The starting design is an 84-residue minibinder modelled against the Tol-pal system-associated acyl-CoA thioesterase of Pseudomonadota.

Target: MIGPFRYRVYWEDTDAGGVVYHARYLHFFERARSDWLRAMGYPQSALQERENRLFVVRRMRLDFIAPARLEDELAVVVGVEHLRAASLTFDQALLRGDDCLCRARVEVACLRASDFRPVRLPANLRTAIDGRLEPDETSTPNRKESRQQ

Starting design: GRLEIELDLFSGEIYFYGSGEDDKEFAEKLVAKYNKRFKSALLAILDAAVDALNAENLTDEEYEKIAKKYDKIMKENGFEFVKR

Here is the predicted structure of the unmutated complex.
């Protein structure tokens, strides 16, 4: 199992009261995805230089359960919910000890780095991800319960 | 209260399940950051292309047809690809 990836909360992550800004959670999740890819043999620079690929976030769902605070040591779990030909959906959790503070479902699209055209994931990366997928009976939840604001 | 946010960064759609004006502001800033990097028309075309390329059981021939179709649509909408 790759991960979890550990990060400590510093003042730069927090408001004046030491509570982590919601926007900073995206940074922790993004770093964990990058570290996950690196551990798979595909650091972002190699993906771009050798495979002419990059990932951009297409969709995300965030569930803010409880606040992270100054000095917390966070563990970010990185799972793959869904592997598609041109996209990859991560299922991530941000933990403090045994407590889940935030969950993220993040779909990234694979683009050709030279011209941003959507393309298939590299075959070797897709095979490596496939070999690490966990069996999962959980159905995909309905993601649109409310209208836009 | 528990807050859930859903962002579709290619369409620019934001969904809130809960309350909080500060959280709305950060979500809108993230969407605006994407619109600054990519024109909204390009994002809509990319969104459709990803869905088409994700279709199950595409042969390599079918994949190439779809890729060529969306490349043409991008060019017709004034998007030019320049190697950097």
């Amino acid at each position: 199992m790759i991960g979890p990836f550990r990060y400590r909360v510093y003042w730069e992550d927090t408001d004046a009261g030491g509570v982590v800004y919601h926007a900073r959670y995206l940074h922790f999740f993004e770093r964990a995805r990058s570290d996950w890819l690196r551990a798979m043999g595909y650091p972002q620079s190699a993906l771009q230089e050798r495979e002419n690929r990059l990932f951009v976030v297409r969709r995300m769902r965030l569930d803010f359960i409880a606040p992270a605070r100054l000095e917390d040591e966070l563990a970010v779990v990185v799972g793959v919910e869904h592997l598609r030909a041109a996209s990859l959906t991560f299922d991530q959790a941000l933990l403090r000890g045994d407590d889940c503070l935030c969950r993220a479902r993040v779909e990234v699209a694979c683009l050709r780095a030279s011209d941003f055209r959507p393309v298939r994931l590299p075959a070797n990366l897709r095979t490596a991800i496939d070999g690490r997928l966990e069996p999962d009976e959980t159905s995909t939840p309905n993601r649109k319960e409310s209208r836009q604001q | 209260g528990r807050l859930e946010i859903e962002l579709d960064l290619f369409s620019g759609e934001i969904y809130f399940y809960g309350s909080g004006e500060d959280d709305k502001e950060f979500a809108e800033k993230l969407v605006a950051k994407y619109n600054k990097r990519f024109k909204s028309a390009l994002l809509a075309i990319l969104d459709a292309a990803v869905d088409a390329l994700n279709a199950e059981n595409l042969t390599d021939e079918e994949y190439e047809k779809i890729a060529k179709k969306y490349d043409k649509i991008m060019k017709e909408n004034g998007f030019e690809f320049v190697k950097r």

The binder's first strand pairs with the target strand around M60, L62 and F64. Its first helix lies against target H22, A23 and L26, its second crosses target R58 and P118, and its third reaches target R120. All structures are predictions, and each effect is judged from the modelled interface without any measurement. Each candidate is built on, and compared with, the best design so far, called the incumbent.

## Candidate 1

The binder mutations are E to P at position 6, L to V at position 9 and V to I at position 50. E6 grazes target M60 and R61, L9 rests on target V57 and pairs with the R58 backbone, and V50 contacts target R58 and P118.

Together they leave a weaker binder in the prediction, with no reliable docking arrangement. Proline may distort the pairing strand, but the three effects cannot be separated.

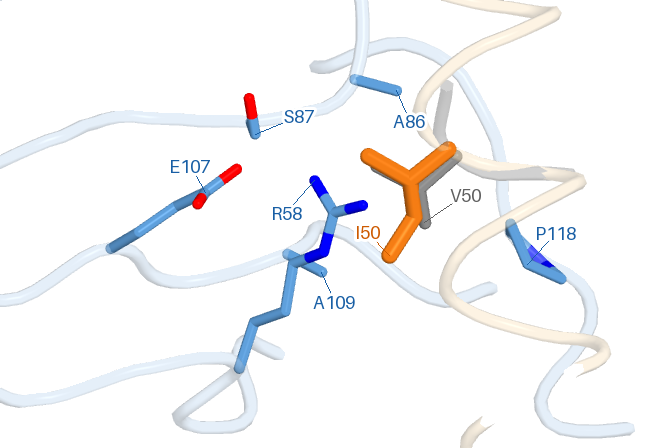
V to I at binder position 50 near target R58 and P118, with the old side chain gray, the new one orange and target residues blue. Each close-up shows one of several predicted models, with close polar atoms joined by dashes; the text counts only contacts that most of the models share.

## Candidate 2

The mutation is E to A at position 6, where the glutamate only brushes target M60 and R61.

Taken on its own, it appears to strongly disfavor predicted binding, and the model cannot place the binder with confidence. Such light contacts do not explain the loss, although an acid may suit this arginine-rich target strand.

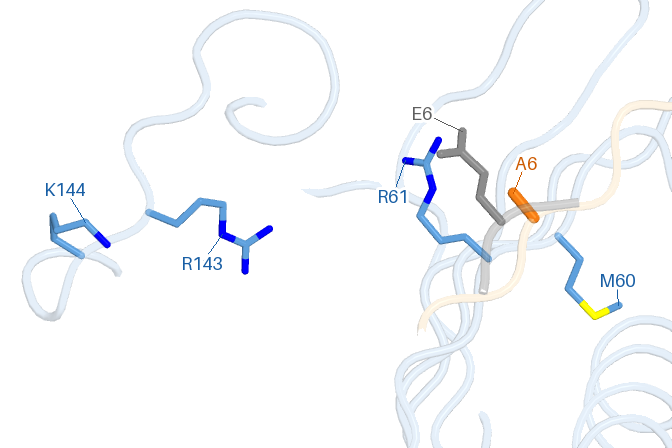
E to A at binder position 6, with target M60 and R61.

## Candidate 3

This candidate combines I to P at position 5 with Y to F at position 63. I5 pairs with the backbone of target L62 and contacts target F64, while Y63, in the third helix, lies against target R120.

The predicted binding outlook is negative, and no dependable pose emerges. Proline lacks the amide hydrogen used in strand pairing, making it the likelier cause, though it is not tested alone.

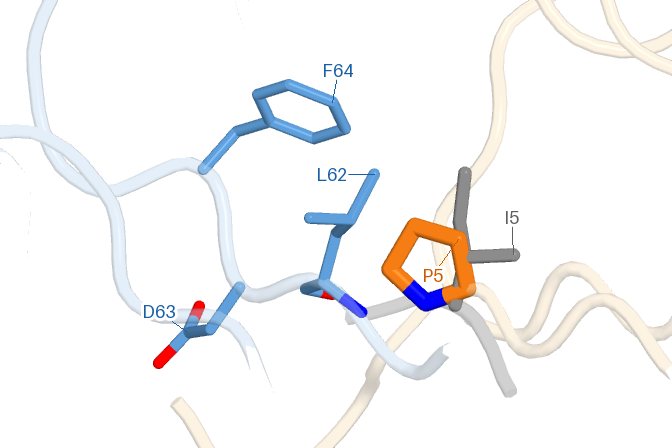
I to P at binder position 5, with target L62, D63 and F64.

## Candidate 4

The mutations are E to I at position 4 and E to D at position 13. E4 forms a salt bridge with target R61 but also presses against the like-charged target D63. E13, in the second strand, has no consistent target contact.

As far as predicted binding goes, the pair is beneficial, and both mutations enter the incumbent. I4 lies across target R61 and D63, binder E6 takes over the salt bridge to R61, and D13 stays clear of the target. Relief of charge repulsion is a plausible reason, as is isoleucine's preference for strands, but neither mutation is isolated.

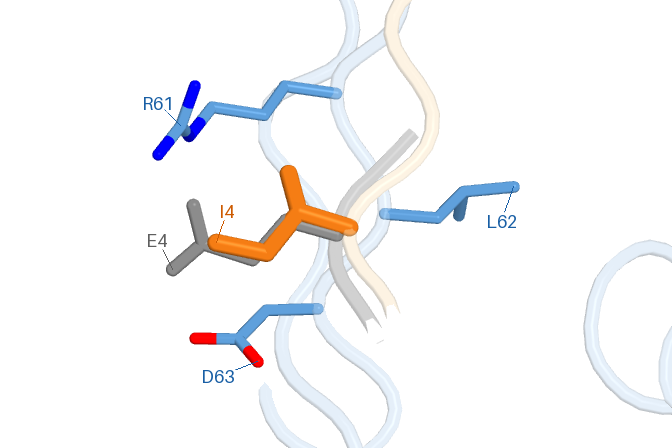
E to I at binder position 4, with target R61, L62 and D63.

## Candidate 5

The mutation is L to M at position 58, a loop residue in marginal contact with target R120.

The variant is predicted to lose affinity. M58 is just as marginal, while binder D47 loses its salt bridge to target R59. The local contacts offer no clear explanation.

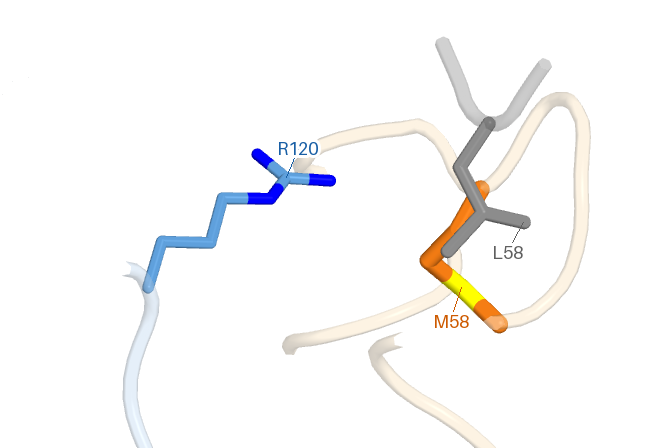
L to M at binder position 58, with target R120.

## Candidate 6

The mutation is D to E at position 47, in the second helix. D47 forms salt bridges with target R58 and R59, along with a backbone hydrogen bond involving R58.

With glutamate in place, the target is predicted to be engaged far worse than by the incumbent, and the pose becomes uncertain. Because the charge is unchanged, the site probably depends on the shorter reach of aspartate.

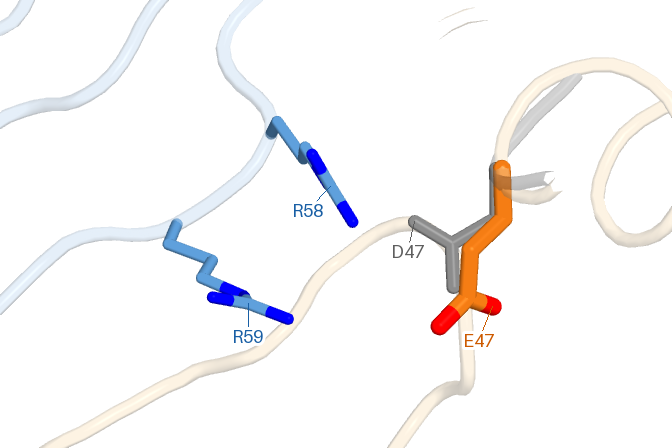
D to E at binder position 47, with target R58 and R59.

## Candidate 7

The mutation is L to K at position 9, in the loop after the first strand. L9 sits on target V57 and bonds to the backbone of target R58.

This leaves a much weaker binder in the model. K9 keeps both interactions and also contacts R58, but hydrogen bonds from binder D23 to target H22 and from binder Y34 to target V57 disappear. A positive charge between a valine and an arginine is probably unwelcome.

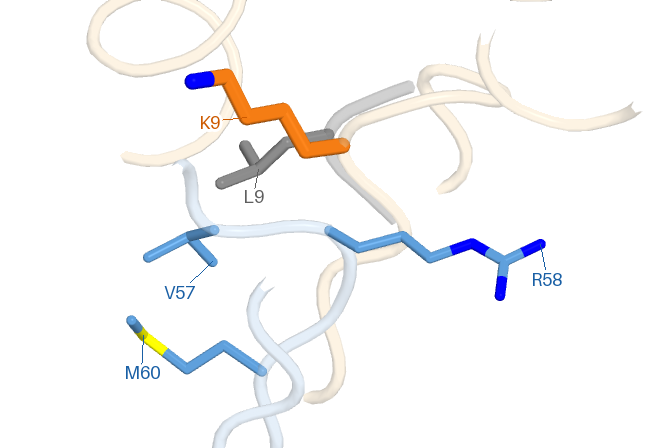
L to K at binder position 9, with target V57, R58 and M60.

## Candidate 8

The mutations are L to E at position 7 and D to E at position 60. L7 pairs with and leans on target M60, and binder D60 forms a salt bridge with target R120.

Taken together, they appear to strongly disfavor predicted binding. E60 keeps its salt bridge, but E7 has no stable target contact, and binder D23 and Y34 again lose their hydrogen bonds. A charge at a hydrophobic strand position is the likelier problem, though position 60 may contribute.

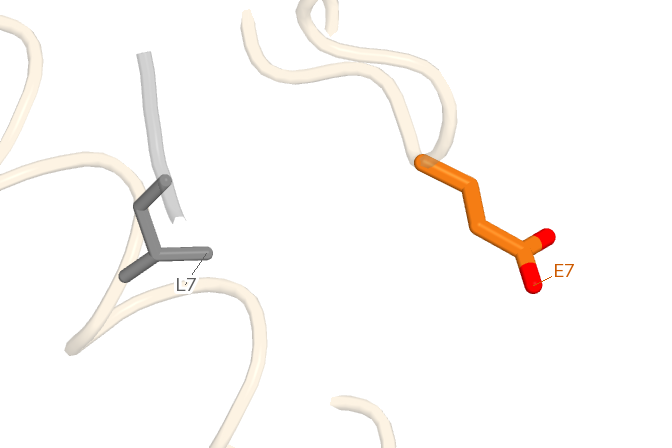
L to E at binder position 7, with the old binder laid onto the new pose and no target residue close enough to draw.

## Candidate 9

The mutation is Y to F at position 63, now alone. The tyrosine lies against target R120.

The predicted binding outlook is positive, and F63 joins the incumbent. The ring now contacts target A85 and V119 as well as R120, and binder E64 gains a salt bridge to target R117. Without its hydroxyl, the ring presumably settles more easily on this nonpolar patch. The result also points to proline as the liability in candidate 3.

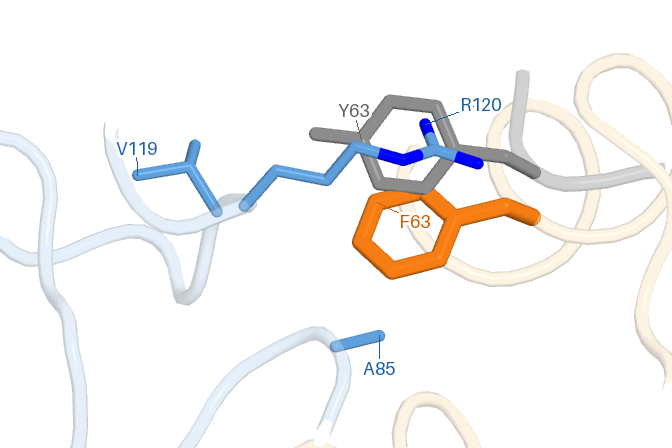
Y to F at binder position 63, with target A85, V119 and R120.

## Candidate 10

The mutation is F to Y at position 26, in the first helix, where the ring rests on target A23 and L26.

For predicted binding, this is highly detrimental. Y26 touches the same residues, while binder E64 loses its salt bridge to target R117. The contacts reveal little, but the hydroxyl may be buried without a hydrogen-bond partner.

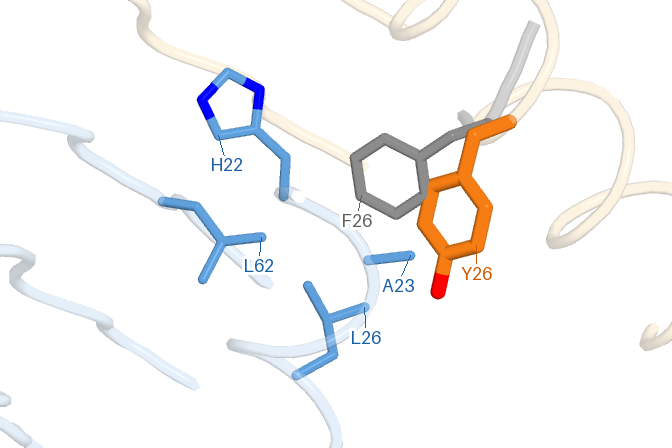
F to Y at binder position 26, with target H22, A23, L26 and L62.

## Candidate 11

The mutations are L to K at position 3, F to W at position 10 and N to F at position 54. L3 pairs with and contacts target F64, and F10 covers target V56, R58 and A109. N54 touches target R84 and hydrogen-bonds to target S87 and the backbone of A85 and A86.

The variant is expected to lose much affinity. K3 and W10 retain the old contacts, with W10 adding a hydrogen bond to target V57. F54 gives up the asparagine's bonds to the A85–S87 stretch, and binder D47 loses its bridge to target R59. These polar losses may be responsible, but no mutation is isolated here.

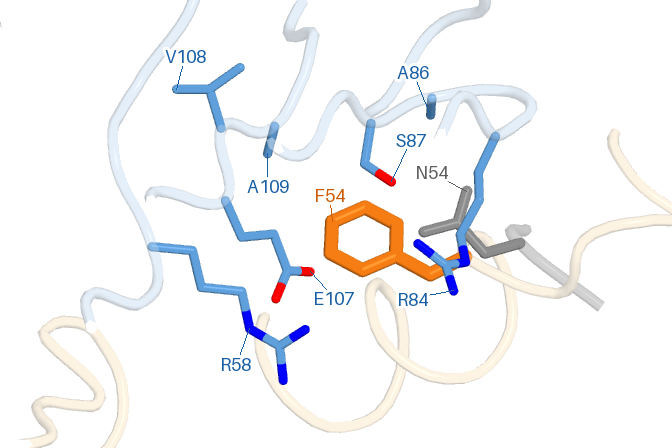
N to F at binder position 54, with target R58, R84, A86, S87 and A109.

## Candidate 12

The mutations are L to K at position 3, L to F at position 9 and D to E at position 71. L3 sits on target F64, L9 on target V57, and D71, in the third helix, near the like-charged target D115.

With these in place, the target is predicted to be engaged better than by the incumbent, and all three are carried forward. K3 adds contact with target H22 and F9 with target R58, both keeping their backbone pairing. E71 remains near D115 but forms salt bridges with target R112 and R117. Longer acidic reach and a larger uncharged surface at position 9 could both help, so the credit stays with the set.

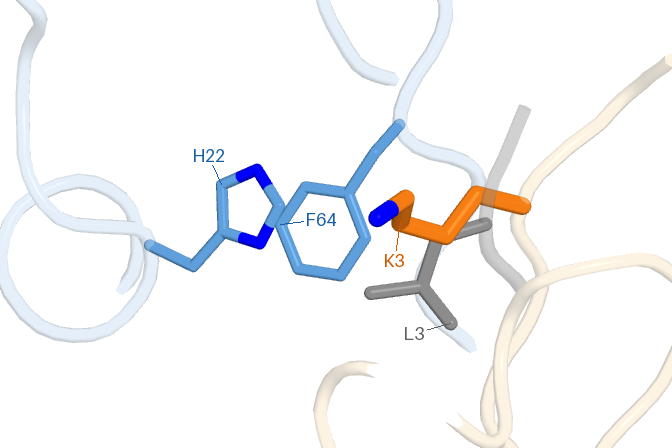
L to K at binder position 3, with target H22 and F64.

## Candidate 13

The mutation is A to E at position 49, where the second helix meets target P118.

It leaves a weaker binder by prediction. E49 keeps that contact and forms a salt bridge with target R117, but binder E64 and A67 lose their hold on the same arginine. The new acid probably draws R117 away from its existing partners.

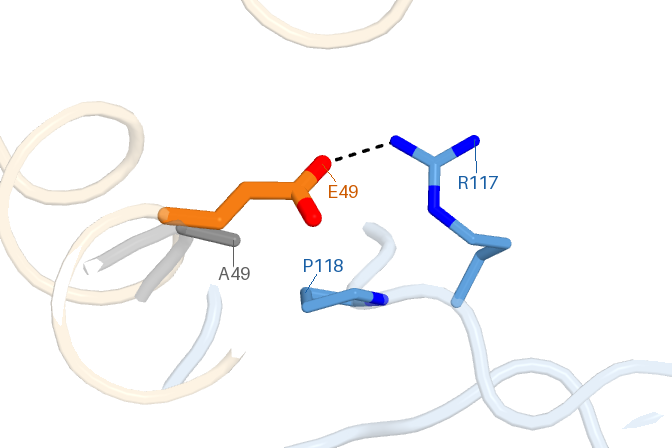
A to E at binder position 49, with target R117 and P118.

## Candidate 14

The mutations are N to F at position 54 and Y to F at position 70. N54 hydrogen-bonds to the target's A85–S87 stretch, whereas Y70 has no regular target contact.

The pair appears to strongly disfavor predicted binding. F54 lies against target R58, S87, E107 and V108, F70 touches target R117 and P118, and binder F10 loses target A109. The added packing apparently fails to repay the lost hydrogen bonds.

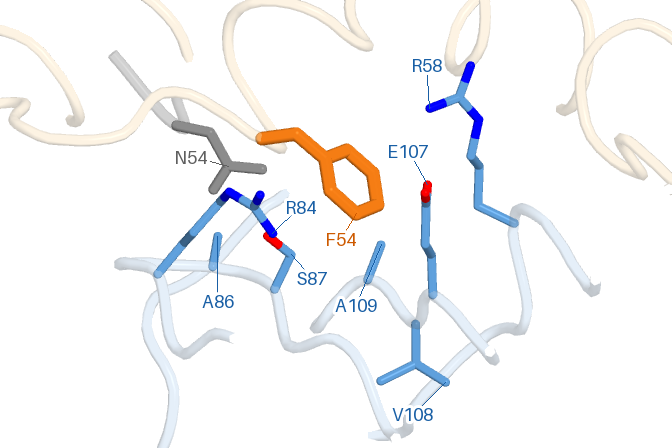
N to F at binder position 54, with target R58, S87, E107 and V108.

## Candidate 15

The mutation is N to F at position 54 alone, replacing the residue that bonds to target A85, A86 and S87.

The predicted binding outlook is negative. F54 makes a backbone hydrogen bond with target R84 and contacts target R58, S87, E107 and A109, while binder F10 again loses A109. The ring cannot reproduce the amide's hydrogen bonds and may crowd its neighbor. The larger loss in candidate 14 suggests that F70 adds a cost of its own in that combination.

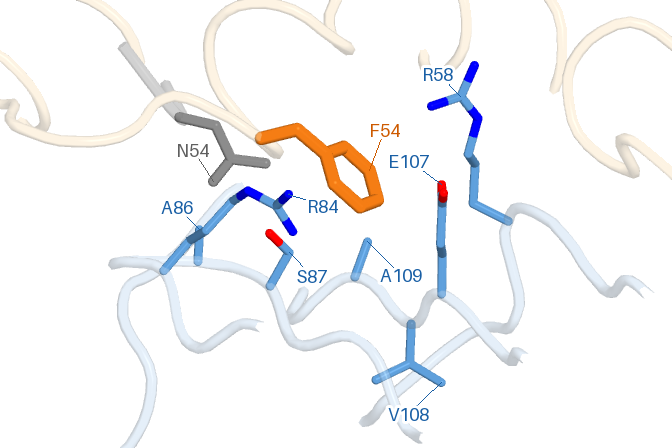
N to F at binder position 54, with target R58, R84, S87, E107 and A109.

## Candidate 16

The mutation is I to V at position 5, which pairs with target L62 and touches target F64.

As far as predicted binding goes, it is about neutral, and the incumbent keeps I5. V5 loses the F64 contact but preserves the backbone bond. Read alongside the proline variant, this suggests that strand pairing matters more here than side-chain size.

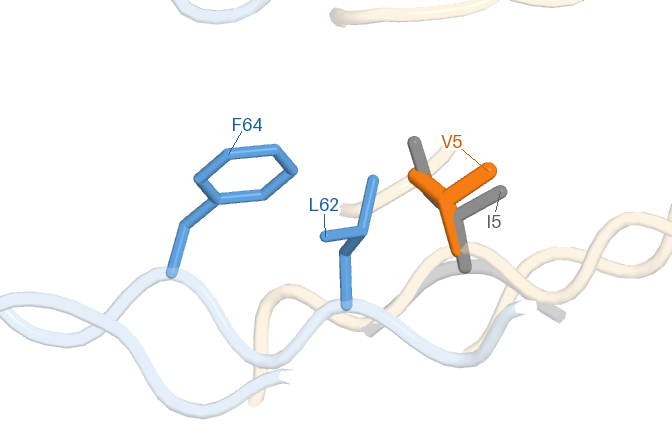
I to V at binder position 5, with target L62 and F64.

## Candidate 17

The mutations are Y to F at position 34, N to F at position 54 and Y to F at position 70. Y34 contacts target V56 and hydrogen-bonds to the V57 backbone, N54 bonds to target A85–S87, and Y70 has no persistent target partner.

The variant is predicted to lose much affinity. F34 keeps V56 but loses the hydrogen bond, F54 again trades polar bonds for packing, and F70 touches target P118. The latter two mutations already give a large loss together, so the effect of F34 is unresolved.

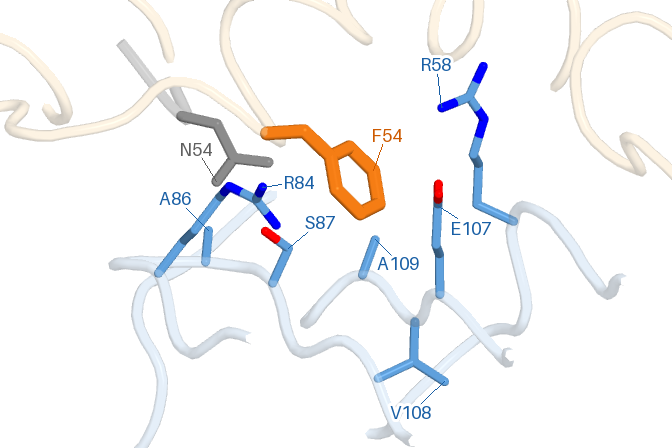
N to F at binder position 54, with target R58, S87, E107, V108 and A109.

## Candidate 18

The mutations are F to Y at position 38 and M to F at position 74. The loop residue F38 contacts target V56 and F116, and M74 lies against target F116 and R117.

With both in place, the target is predicted to be engaged worse than by the incumbent. Y38 keeps F116 but loses V56, and F74 only skims target R117 and P118. Either the added hydroxyl or the rigid ring could spoil the fit around F116.

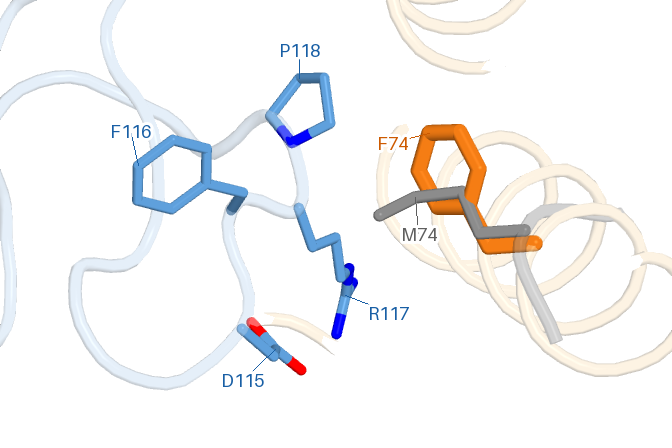
M to F at binder position 74, with target F116, R117 and P118.

## Candidate 19

The mutations are L to M at position 7, F to W at position 10 and K to F at position 83. L7 pairs with target M60, F10 covers target V56, R58 and A109, and K83 has no lasting target contact.

The combination leaves a weaker binder in the prediction. M7 adds packing on target M60 and L62, F83 reaches target F116, and W10 hydrogen-bonds to target V57. However, binder positions 10 and 34 both lose target V56. The larger indole may disturb that patch, although tryptophan is never tested alone.

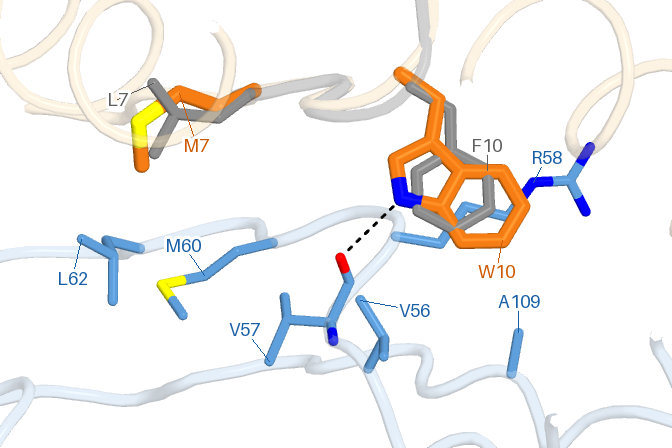
F to W at binder position 10 and L to M at position 7, with target V56, V57, R58, M60, L62 and A109.

## The final design

The best design is candidate 12, which differs from the start by carrying K3, I4, F9, D13, F63 and E71. Its modelled interface is confident, and it is predicted to bind far better than the starting design.

Final design: GRKIIELDFFSGDIYFYGSGEDDKEFAEKLVAKYNKRFKSALLAILDAAVDALNAENLTDEEFEKIAKKYEKIMKENGFEFVKR

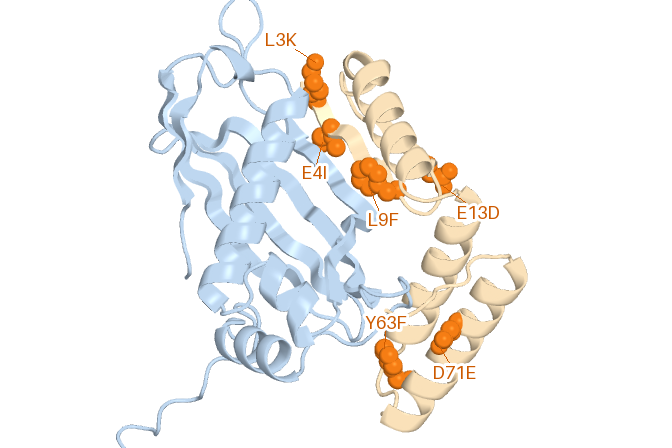
The final complex, with the target pale blue, the binder pale orange and side chains that differ from the start shown as orange spheres.

## What the target asks of a binder

The predictions favor an unbroken binder strand whose positions 3, 5, 7 and 9 pair with target F64, L62, M60 and R58. Position 5 accepts isoleucine or valine, and positions 7 and 9 appear to need hydrophobic side chains. On the strand's other face, the favored arrangement is isoleucine at position 4, beside target D63, and glutamate at position 6, bridging to target R61.

Elsewhere, the models favor aspartate at binder position 47 for target R58 and R59, and asparagine at position 54 for target A85–S87. Phenylalanine is preferred to tyrosine at positions 26 and 63, which face largely nonpolar patches. The best design also meets target R112, R117 and R120 with acids on its third helix, while keeping a small alanine at position 49 and leucine at position 58.

The predictions argue against proline in the pairing strand, charges at its hydrophobic positions, an extra acid competing for target R117, and bulky rings in place of well-positioned hydrogen bonds.